# A nanobody against Protein C10

The target was Protein C10 from Endopterygota, possibly a single domain of it.

Target sequence: MSYLTNFTNETGKSILVDILKTINLAENSQKITEAKAIAGKEMIAMMQYVFPIVMQIQIDVIKNYGFAANREGLC

Starting nanobody, numbered sequentially rather than by an antibody scheme: QVQLVESGGGLVQAGGSLRLSCVVSGSVPDFYFMGWYRQAPGKQRELVAAILPFFMTFYVDSVKGRFTISKDNAKKTVYLQMNSLKPEDTADYFCNLAWYTDGIIEVWGQGTQVTVSS

A model of the two together, with the target as the first chain:
């Protein structure tokens, strides 16, 4: 995700809230819980099993806003 | 039960730097975001920067390249490094922590004043 050109305070907060809400949707929460069970507490394992799921959620949400904003990046 | 305490504000000349700190106490869930907001007199509080799970970061255009948000998990502290400060950065800066359960839950710090003189 590259950027947002006309990013507003409300749009930025909405993106952050939507990411958290999406992480907590039942389907995603179940996938994350299963991945955490495999990963345990080790950071390397968390990055291997949990990070891809959470990062994809973040990217997907941001794309919905960034696609509409055209050329504005968040990260 | 989560509490946020900001520090690091003050008076600085244009072009200068400040580092804001936000210390988190209490128990937080696995997935939350933290952000820095600012509010100048007569204006609405605006998001400045945020740090998401797995250290993904977000910045508004007016501070991109000048401000850096970061997190030290061992100290339970989030920082805002502010470089190349401008008079228009003058505001109260607030730390925010938010998570989601059956709705958004937010916690706010008390704020720390940043004043940038020309």
């Amino acid at each position: 995700m590259s950027y947002l050109t006309n990013f507003t305070n409300e749009t930025g907060k909405s993106i952050l809230v939507d990411i958290l809400k999406t992480i907590n949707l039942a389907e995603n929460s179940q996938k994350i819980t299963e991945a955490k069970a495999i990963a345990g507490k080790e950071m390397i394992a968390m990055m291997q099993y949990v990070f891809p799921i959470v990062m994809q959620i973040q990217i997907d949400v941001i794309k919905n806003y960034g696609f509409a904003a055209n050329r504005e990046g968040l990260c | 039960q989560v509490q946020l305490v900001e520090s690091g504000g003050g008076l600085v000349q244009a072009g200068g730097s400040l580092r804001l700190s936000c210390v988190v106490s209490g128990s937080v869930p696995d997935f939350y975001f933290m952000g820095w907001y600012r509010q100048a007199p007569g204006k609405q509080r605006e998001l400045v920067a945020a740090i998401l799970p797995f250290f993904m970061t977000f910045y508004v255009d007016s501070v991109k390249g000048r401000f850096t948000i970061s997190k030290d998990n061992a100290k339970k502290t989030v920082y805002l490094q502010m470089n190349s400060l401008k008079p228009e950065d003058t505001a109260d800066y607030f730390c925010n922590l938010a998570w989601y359960t059956d709705g958004i839950i937010e916690v706010w710090g008390q704020g720390t004043q940043v004043t940038v003189s020309s």

Every structure and outcome here was computed, so the rankings reflect predictions and not binding measured in an assay.

## CDR1 and the target's Leu16 and Leu20

The first step combined p.Phe33Pro in CDR1 with p.Ile105Val in CDR3. Phe33 had rested against the target's Leu16 and Leu20, while Ile105 had no consistent contact. The variant ranked below the starting design and could not be placed reliably on the target. Proline removes both the ring and a backbone NH, making it the likelier cause, though it was not tested alone.

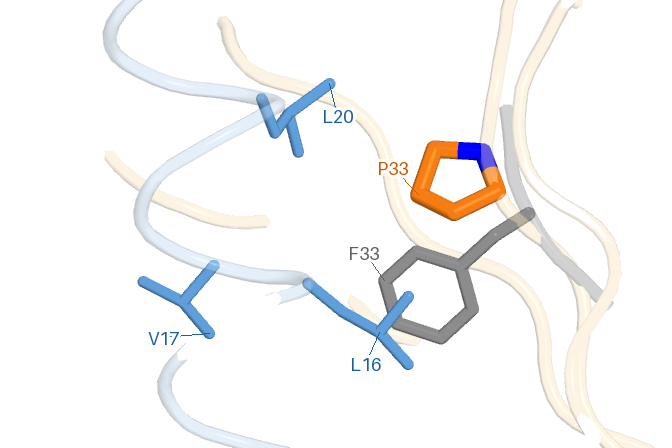
Close-up of p.Phe33Pro with the target's Leu16, Val17 and Leu20, showing the old side chain in gray, the new one in orange and target residues in blue. Dashes in these pictures mark polar contacts in a single prediction; the description keeps to bonds found in a majority of the models.

Next, p.Phe33Tyr added a hydroxyl to that same ring. It ranked higher and became the best design so far. Tyr33 kept both target leucines, while the binder's Leu47 gained the target's Leu16 and its Leu52 lost the target's Gln58. The hydroxyl had no evident partner, so the contacts did not explain the gain.

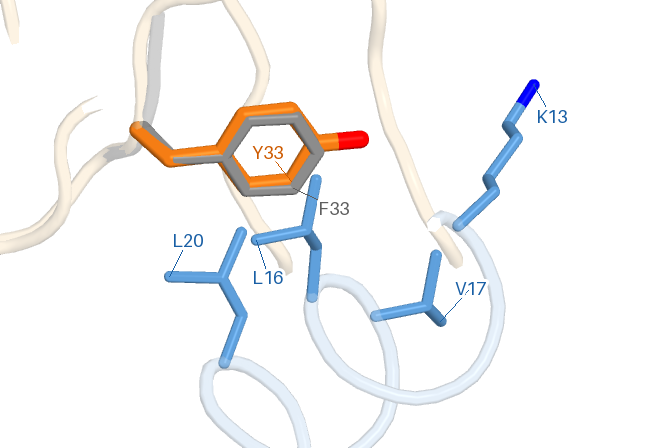
Close-up of p.Phe33Tyr with the target's Lys13, Leu16, Val17 and Leu20.

The following step paired p.Asp30Gly with the reversion p.Tyr33Phe. Asp30 had formed a salt bridge with the target's Lys36, and Tyr33 had covered its two leucines. Predicted affinity fell sharply. Phe33 still met the leucines, but Gly30 had no lasting contact. Losing the charge pair probably added to the cost of undoing the earlier gain.

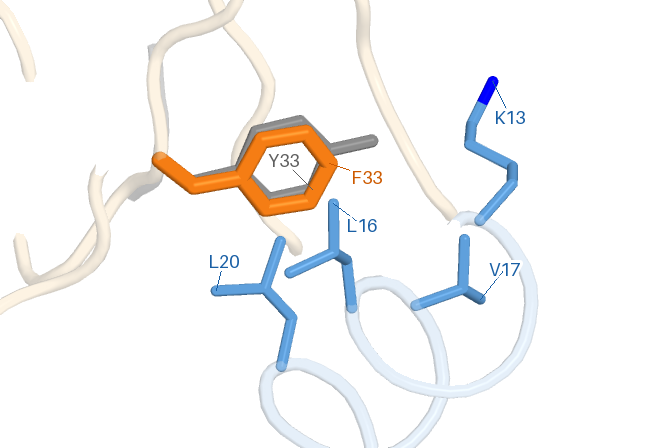
Close-up of p.Tyr33Phe with the target's Lys13, Leu16, Val17 and Leu20.

## CDR2 and the surface beneath it

In CDR2, p.Phe55Asn came with p.Phe58Leu. Phe55 had no stable partner, whereas Phe58 lay against the target's Leu4, Phe7, Gly12 and Ile15. The pair scored above the best design so far, and both substitutions were carried forward. Asn55 only grazed the target's Met1 and Leu74, and Leu58 kept Phe7, which the binder's Val60 now reached too. A smaller residue at 58 may have let the binder settle differently, or a polar one may have suited the largely unengaged position 55.

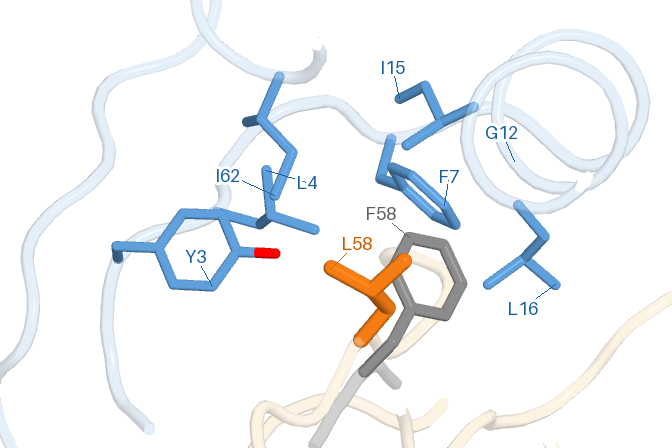
Close-up of p.Phe58Leu with the target's Tyr3, Leu4, Phe7, Gly12, Ile15, Leu16 and Ile62.

Then came p.Tyr33Phe, p.Pro53Tyr, p.Phe54Ile and p.Asn55Gln. Tyr33 had lain on the target's leucines and Asn55 at the margin. Pro53 had touched the target's Gln58 and hydrogen-bonded to it through the backbone, and Phe54 had nestled among the target's Met47, Val50, Phe51 and Val54. This design ranked far worse, with no dependable binding orientation. Replacing the rigid proline and the neighboring ring together could have disturbed both the loop's shape and its hydrophobic anchor.

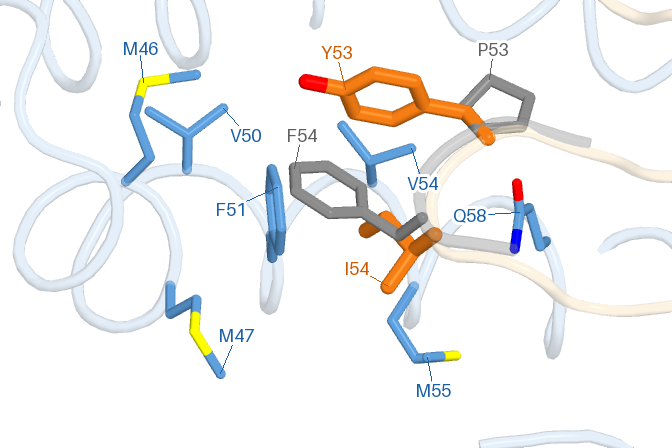
Close-up of p.Phe54Ile and p.Pro53Tyr with the target's Met46, Met47, Val50, Phe51, Val54, Met55 and Gln58.

## CDR3 and CDR1 along the helix from Lys13 to Asn24

A single substitution, p.Ala98Leu, enlarged a CDR3 residue that had just brushed the target's Leu20. It scored far below the best design so far, and the complex could not be modelled with confidence. In these surroundings the leucine may have lacked room.

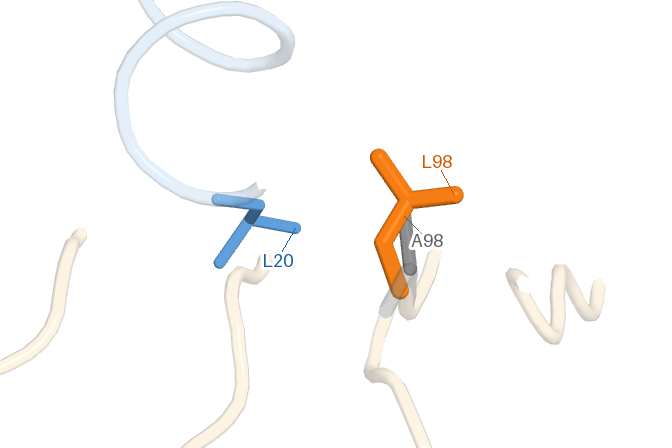
Close-up of p.Ala98Leu, overlaid on the earlier design's pose, with the target's Leu20.

The next step took p.Ala98Leu together with p.Tyr33Ile, p.Thr101Ser and p.Ile105Val. Ala98 had skimmed the target's Leu20, Tyr33 had covered Leu16 and Leu20, and the other two had no regular contact. The combination ranked higher, and all four substitutions entered the best design so far.

Ile33 reached the target's Ile19 as well as both leucines, and Leu98 leaned on its Lys13. Ser101 and Val105 stayed clear. The binder's Arg45 gained a backbone hydrogen bond to the target's Asn9, and its Leu58 met the target's Ile62. Since Leu98 had ranked poorly alone, its effect evidently depended on the other changes. Perhaps shrinking residue 33 made space for it, though no variant isolated that pairing.

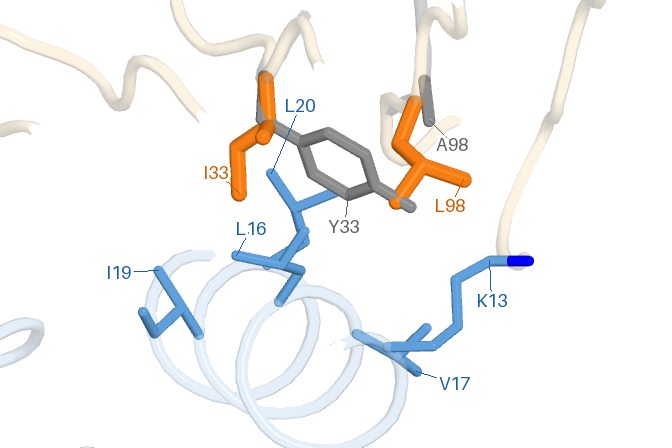
Close-up of p.Tyr33Ile and p.Ala98Leu with the target's Lys13, Leu16, Val17, Ile19 and Leu20.

On that background, p.Phe31Tyr was combined with p.Tyr100Gln. Phe31 had contacted the target's Ile32, Lys36 and Val54, and Tyr100 its Lys21 and Asn24. Predicted affinity fell. Tyr31 kept the old partners and added Ile23, while Gln100 held only Asn24. The loss may have come from removing a ring that lay along Lys21, or from bringing a hydroxyl into a mostly nonpolar site.

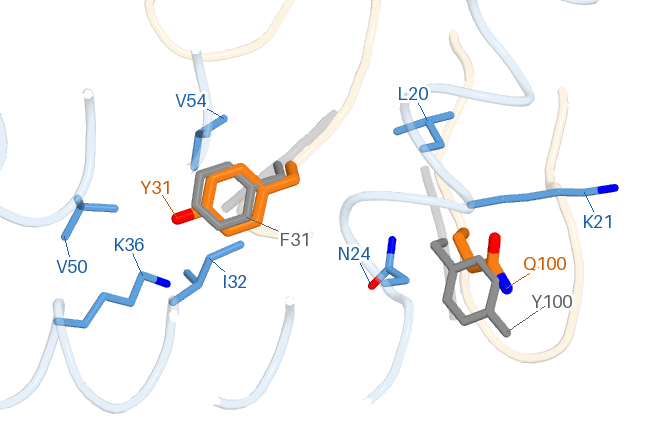
Close-up of p.Phe31Tyr and p.Tyr100Gln with the target's Leu20, Lys21, Asn24, Ile32, Lys36, Val50 and Val54.

Another step brought p.Thr57Glu, p.Tyr100Arg, p.Ile104Leu and p.Glu106Tyr. Thr57 had hydrogen-bonded to the backbone of the target's Ser2. Tyr100 had met the target's Lys21 and Asn24, Ile104 its Val17, Leu20 and Lys21, and Glu106 had paired with its Lys13. The result ranked lower. Arg100 kept its partners and added Leu20, but Leu104 retained only Val17, and both the Ser2 bond and the salt bridge disappeared. New bonds from the binder's Asp61 to the target's Phe7 backbone apparently did not compensate. Trading an acid for a base beside two target lysines would also be expected to hurt.

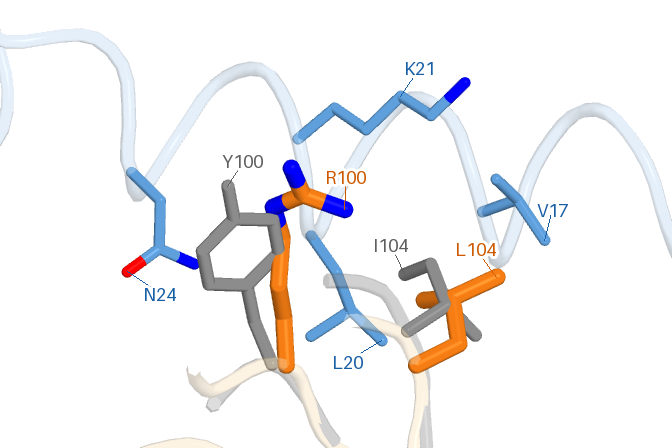
Close-up of p.Tyr100Arg and p.Ile104Leu with the target's Val17, Leu20, Lys21 and Asn24.

## CDR2 between the target's N-terminus and Gln58

Three starting residues returned with p.Ile33Phe, p.Asn55Phe and p.Val105Ile, accompanied by p.Leu58Met. Ile33 had spanned the target's Leu16, Ile19 and Leu20, Asn55 had grazed its Leu74, Leu58 had touched its Ile62, and Val105 had been free. This variant ranked much lower. Phe33 kept the same partners, Phe55 made a backbone hydrogen bond to the target's Ser2, and Met58 met its Phe7 and Ile15. However, the binder's Pro53 lost its bond to the target's Gln58. The restored bulk may have displaced CDR2, or crowded the binder's Leu98.

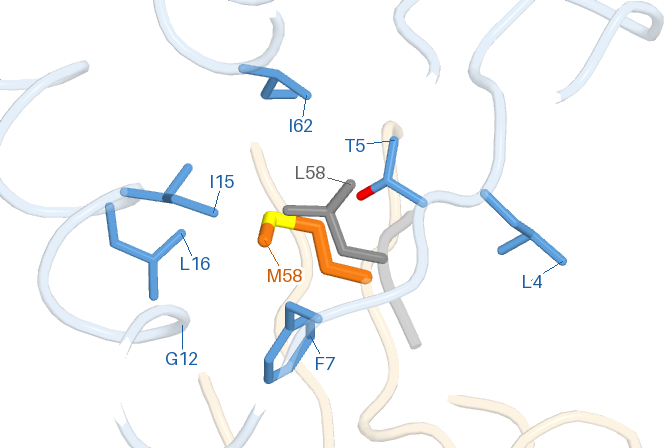
Close-up of p.Leu58Met with the target's Leu4, Thr5, Phe7, Gly12, Ile15, Leu16 and Ile62.

The step after that introduced p.Tyr32Val, p.Phe54Trp, p.Leu58Tyr and p.Tyr59Gly. Tyr32 had lightly touched the target's Leu20, and Tyr59 its N-terminal end. Phe54 had occupied the patch around the target's Phe51, and Leu58 had met Ile62. Predicted affinity dropped steeply. Val32 made no lasting contact, and Trp54 exchanged the target's Met47 for Met46. Tyr58 spread across the target and hydrogen-bonded to its Gln58, and Gly59 bonded to its Ser2 backbone, but the binder's Pro53 lost Gln58 entirely. The larger rings may have unseated the loop despite these added contacts.

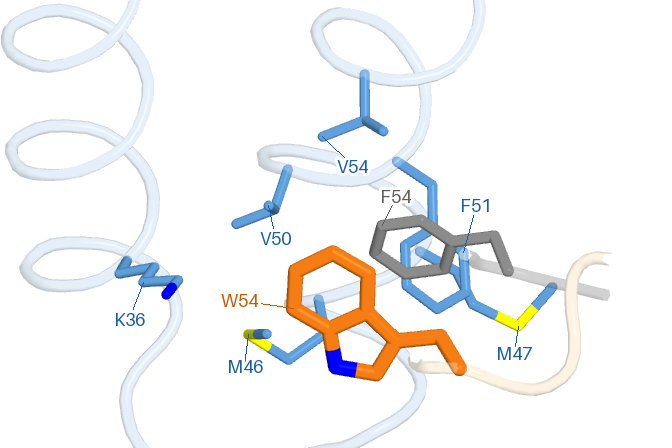
Close-up of p.Phe54Trp with the target's Lys36, Met46, Met47, Val50, Phe51 and Val54.

## The binder's Phe31, Tyr100 and their neighbors

All three loops changed with p.Asp30Asn, p.Phe31Ser, p.Leu52Ala and p.Ile104Phe. Asp30 had paired with the target's Lys36, and Phe31 had touched its Ile32, Lys36 and Val54. Leu52 had met the target's Ile19 and Gln58, and Ile104 its Val17, Leu20 and Lys21. The design scored well below the best design so far. Phe104 preserved its contacts, but Asn30, Ser31 and Ala52 made only glancing ones. Removing a charge and so much nonpolar surface at once was the likely cause.

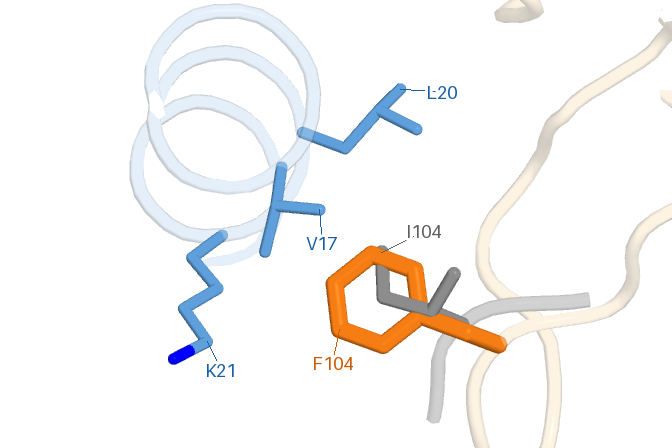
Close-up of p.Ile104Phe with the target's Val17, Leu20 and Lys21.

With p.Phe31Ile and p.Tyr100Thr, β-branched residues replaced the ring by the target's Ile32, Lys36 and Val54 and the ring by its Lys21 and Asn24. The pair ranked worse. Ile31 reached only the target's Ile23, and Thr100 hydrogen-bonded to Asn24 but lost Lys21. Both were probably too short to cover the original surfaces.

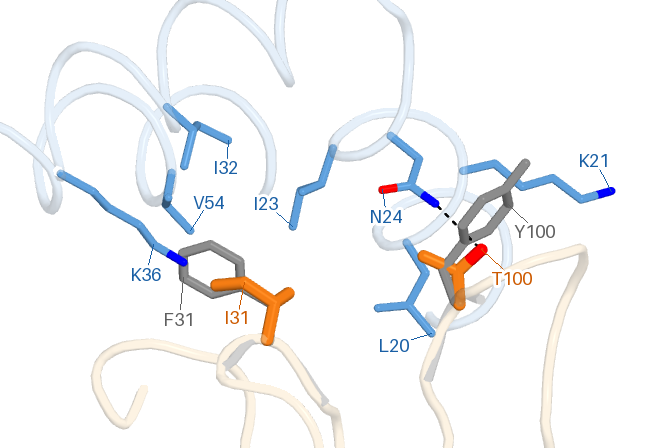
Close-up of p.Phe31Ile and p.Tyr100Thr with the target's Leu20, Lys21, Ile23, Asn24, Ile32, Lys36 and Val54.

The same two rings, with the same partners, were then replaced through p.Phe31Leu and p.Tyr100Arg. Here the fall in predicted affinity was large. Leu31 merely skimmed the target's Leu20, Ile23 and Ile32, and Arg100 kept only Asn24. Leucine seemed a poor stand-in for the flat ring, and the target's Lys21 may have repelled the arginine, but the two effects could not be separated.

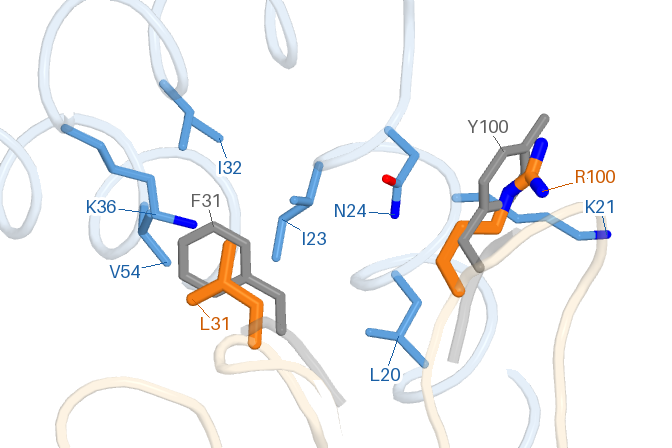
Close-up of p.Phe31Leu and p.Tyr100Arg with the target's Leu20, Lys21, Ile23, Asn24, Ile32, Lys36 and Val54.

## The target's Phe51 patch and nearby Lys36

Back in CDR2, a step made p.Leu52Phe, p.Pro53Ala, p.Phe54Asp and p.Leu58Arg. Leu52 had touched the target's Ile19 and Gln58, Pro53 had bonded to that glutamine, Phe54 had covered the target's Phe51 patch, and Leu58 had met its Ile62. The variant ranked lower, and the binder shifted on the target. Phe52 added the target's Leu16 and Arg58 its Phe7, while Ala53 lost the backbone bond. Asp54 hydrogen-bonded to the target's Gln58 and touched Phe51 and Met55, but left Met47, Val50 and Val54. A carboxylate probably could not replace a ring on so nonpolar a surface.

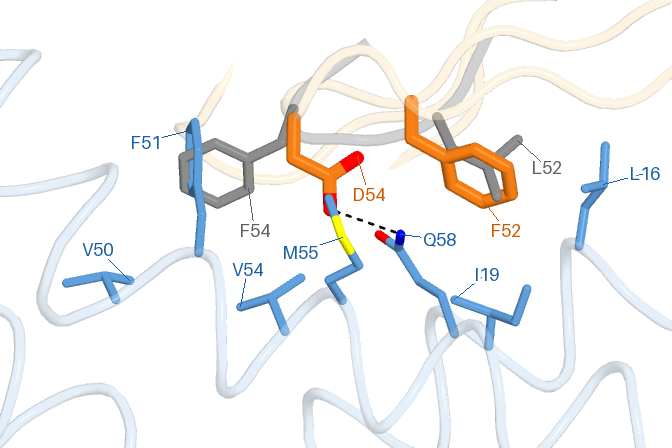
Close-up of p.Phe54Asp and p.Leu52Phe with the target's Leu16, Ile19, Val50, Phe51, Val54, Met55 and Gln58.

The substitution p.Asp30Glu lengthened the acid paired with the target's Lys36. The ranking was essentially unchanged, and Asp30 was retained. Glu30 kept the salt bridge, although the binder's Phe31 lost the target's Lys36 and its Met56 lost the target's Gln58. Side-chain length seemed to matter little while the charge remained.

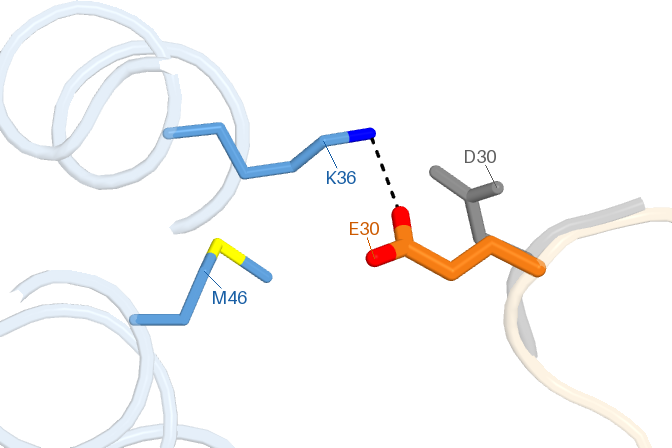
Close-up of p.Asp30Glu with the target's Lys36 and Met46.

## The whole interface

The best design overall came from the seventh step. It differed from the start by p.Phe33Ile, p.Phe55Asn, p.Phe58Leu, p.Ala98Leu, p.Thr101Ser and p.Ile105Val, and it ranked far higher, with a confidently predicted interface.

Final sequence: QVQLVESGGGLVQAGGSLRLSCVVSGSVPDFYIMGWYRQAPGKQRELVAAILPFNMTLYVDSVKGRFTISKDNAKKTVYLQMNSLKPEDTADYFCNLLWYSDGIVEVWGQGTQVTVSS

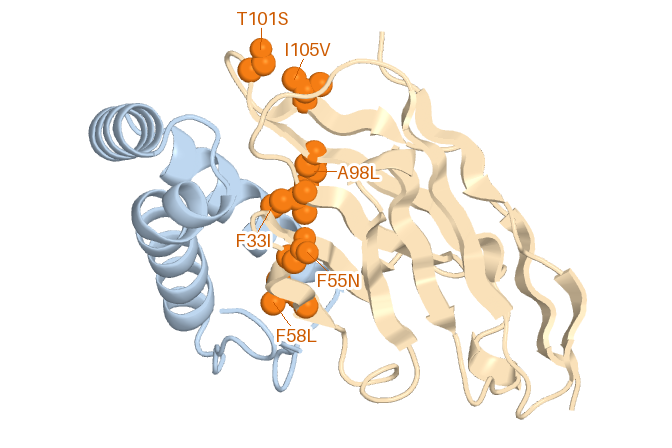
The whole final complex, with the target in pale blue, the binder in pale orange and side chains that differ from the start as orange spheres.

The predictions favored well-fitted hydrophobic side chains with acids at the edges, although most of the evidence came from combined substitutions. Along the target's helix from Lys13 to Leu20, they favored the binder's aliphatic Ile33, Leu98 and Ile104, supported by framework Leu47. The preferred rings were the binder's Phe31 by the target's Ile32 and Val54, Phe54 on the Phe51 patch, and Tyr100 along Lys21. In CDR2, they favored Leu52 and Pro53 against the target's Gln58, a polar residue at 55 and leucine at 58. Acids at binder positions 30 and 106 complemented the target's Lys36 and Lys13, with Asp and Glu about equal at 30.

The predictions disfavored designs that removed those acids or replaced those rings, put proline at 33 or arginine at 100, or placed leucine at 98 without accompanying changes. Extra contacts were a poor guide when they came at the expense of the existing fit, particularly the backbone bond from the binder's Pro53 to the target's Gln58.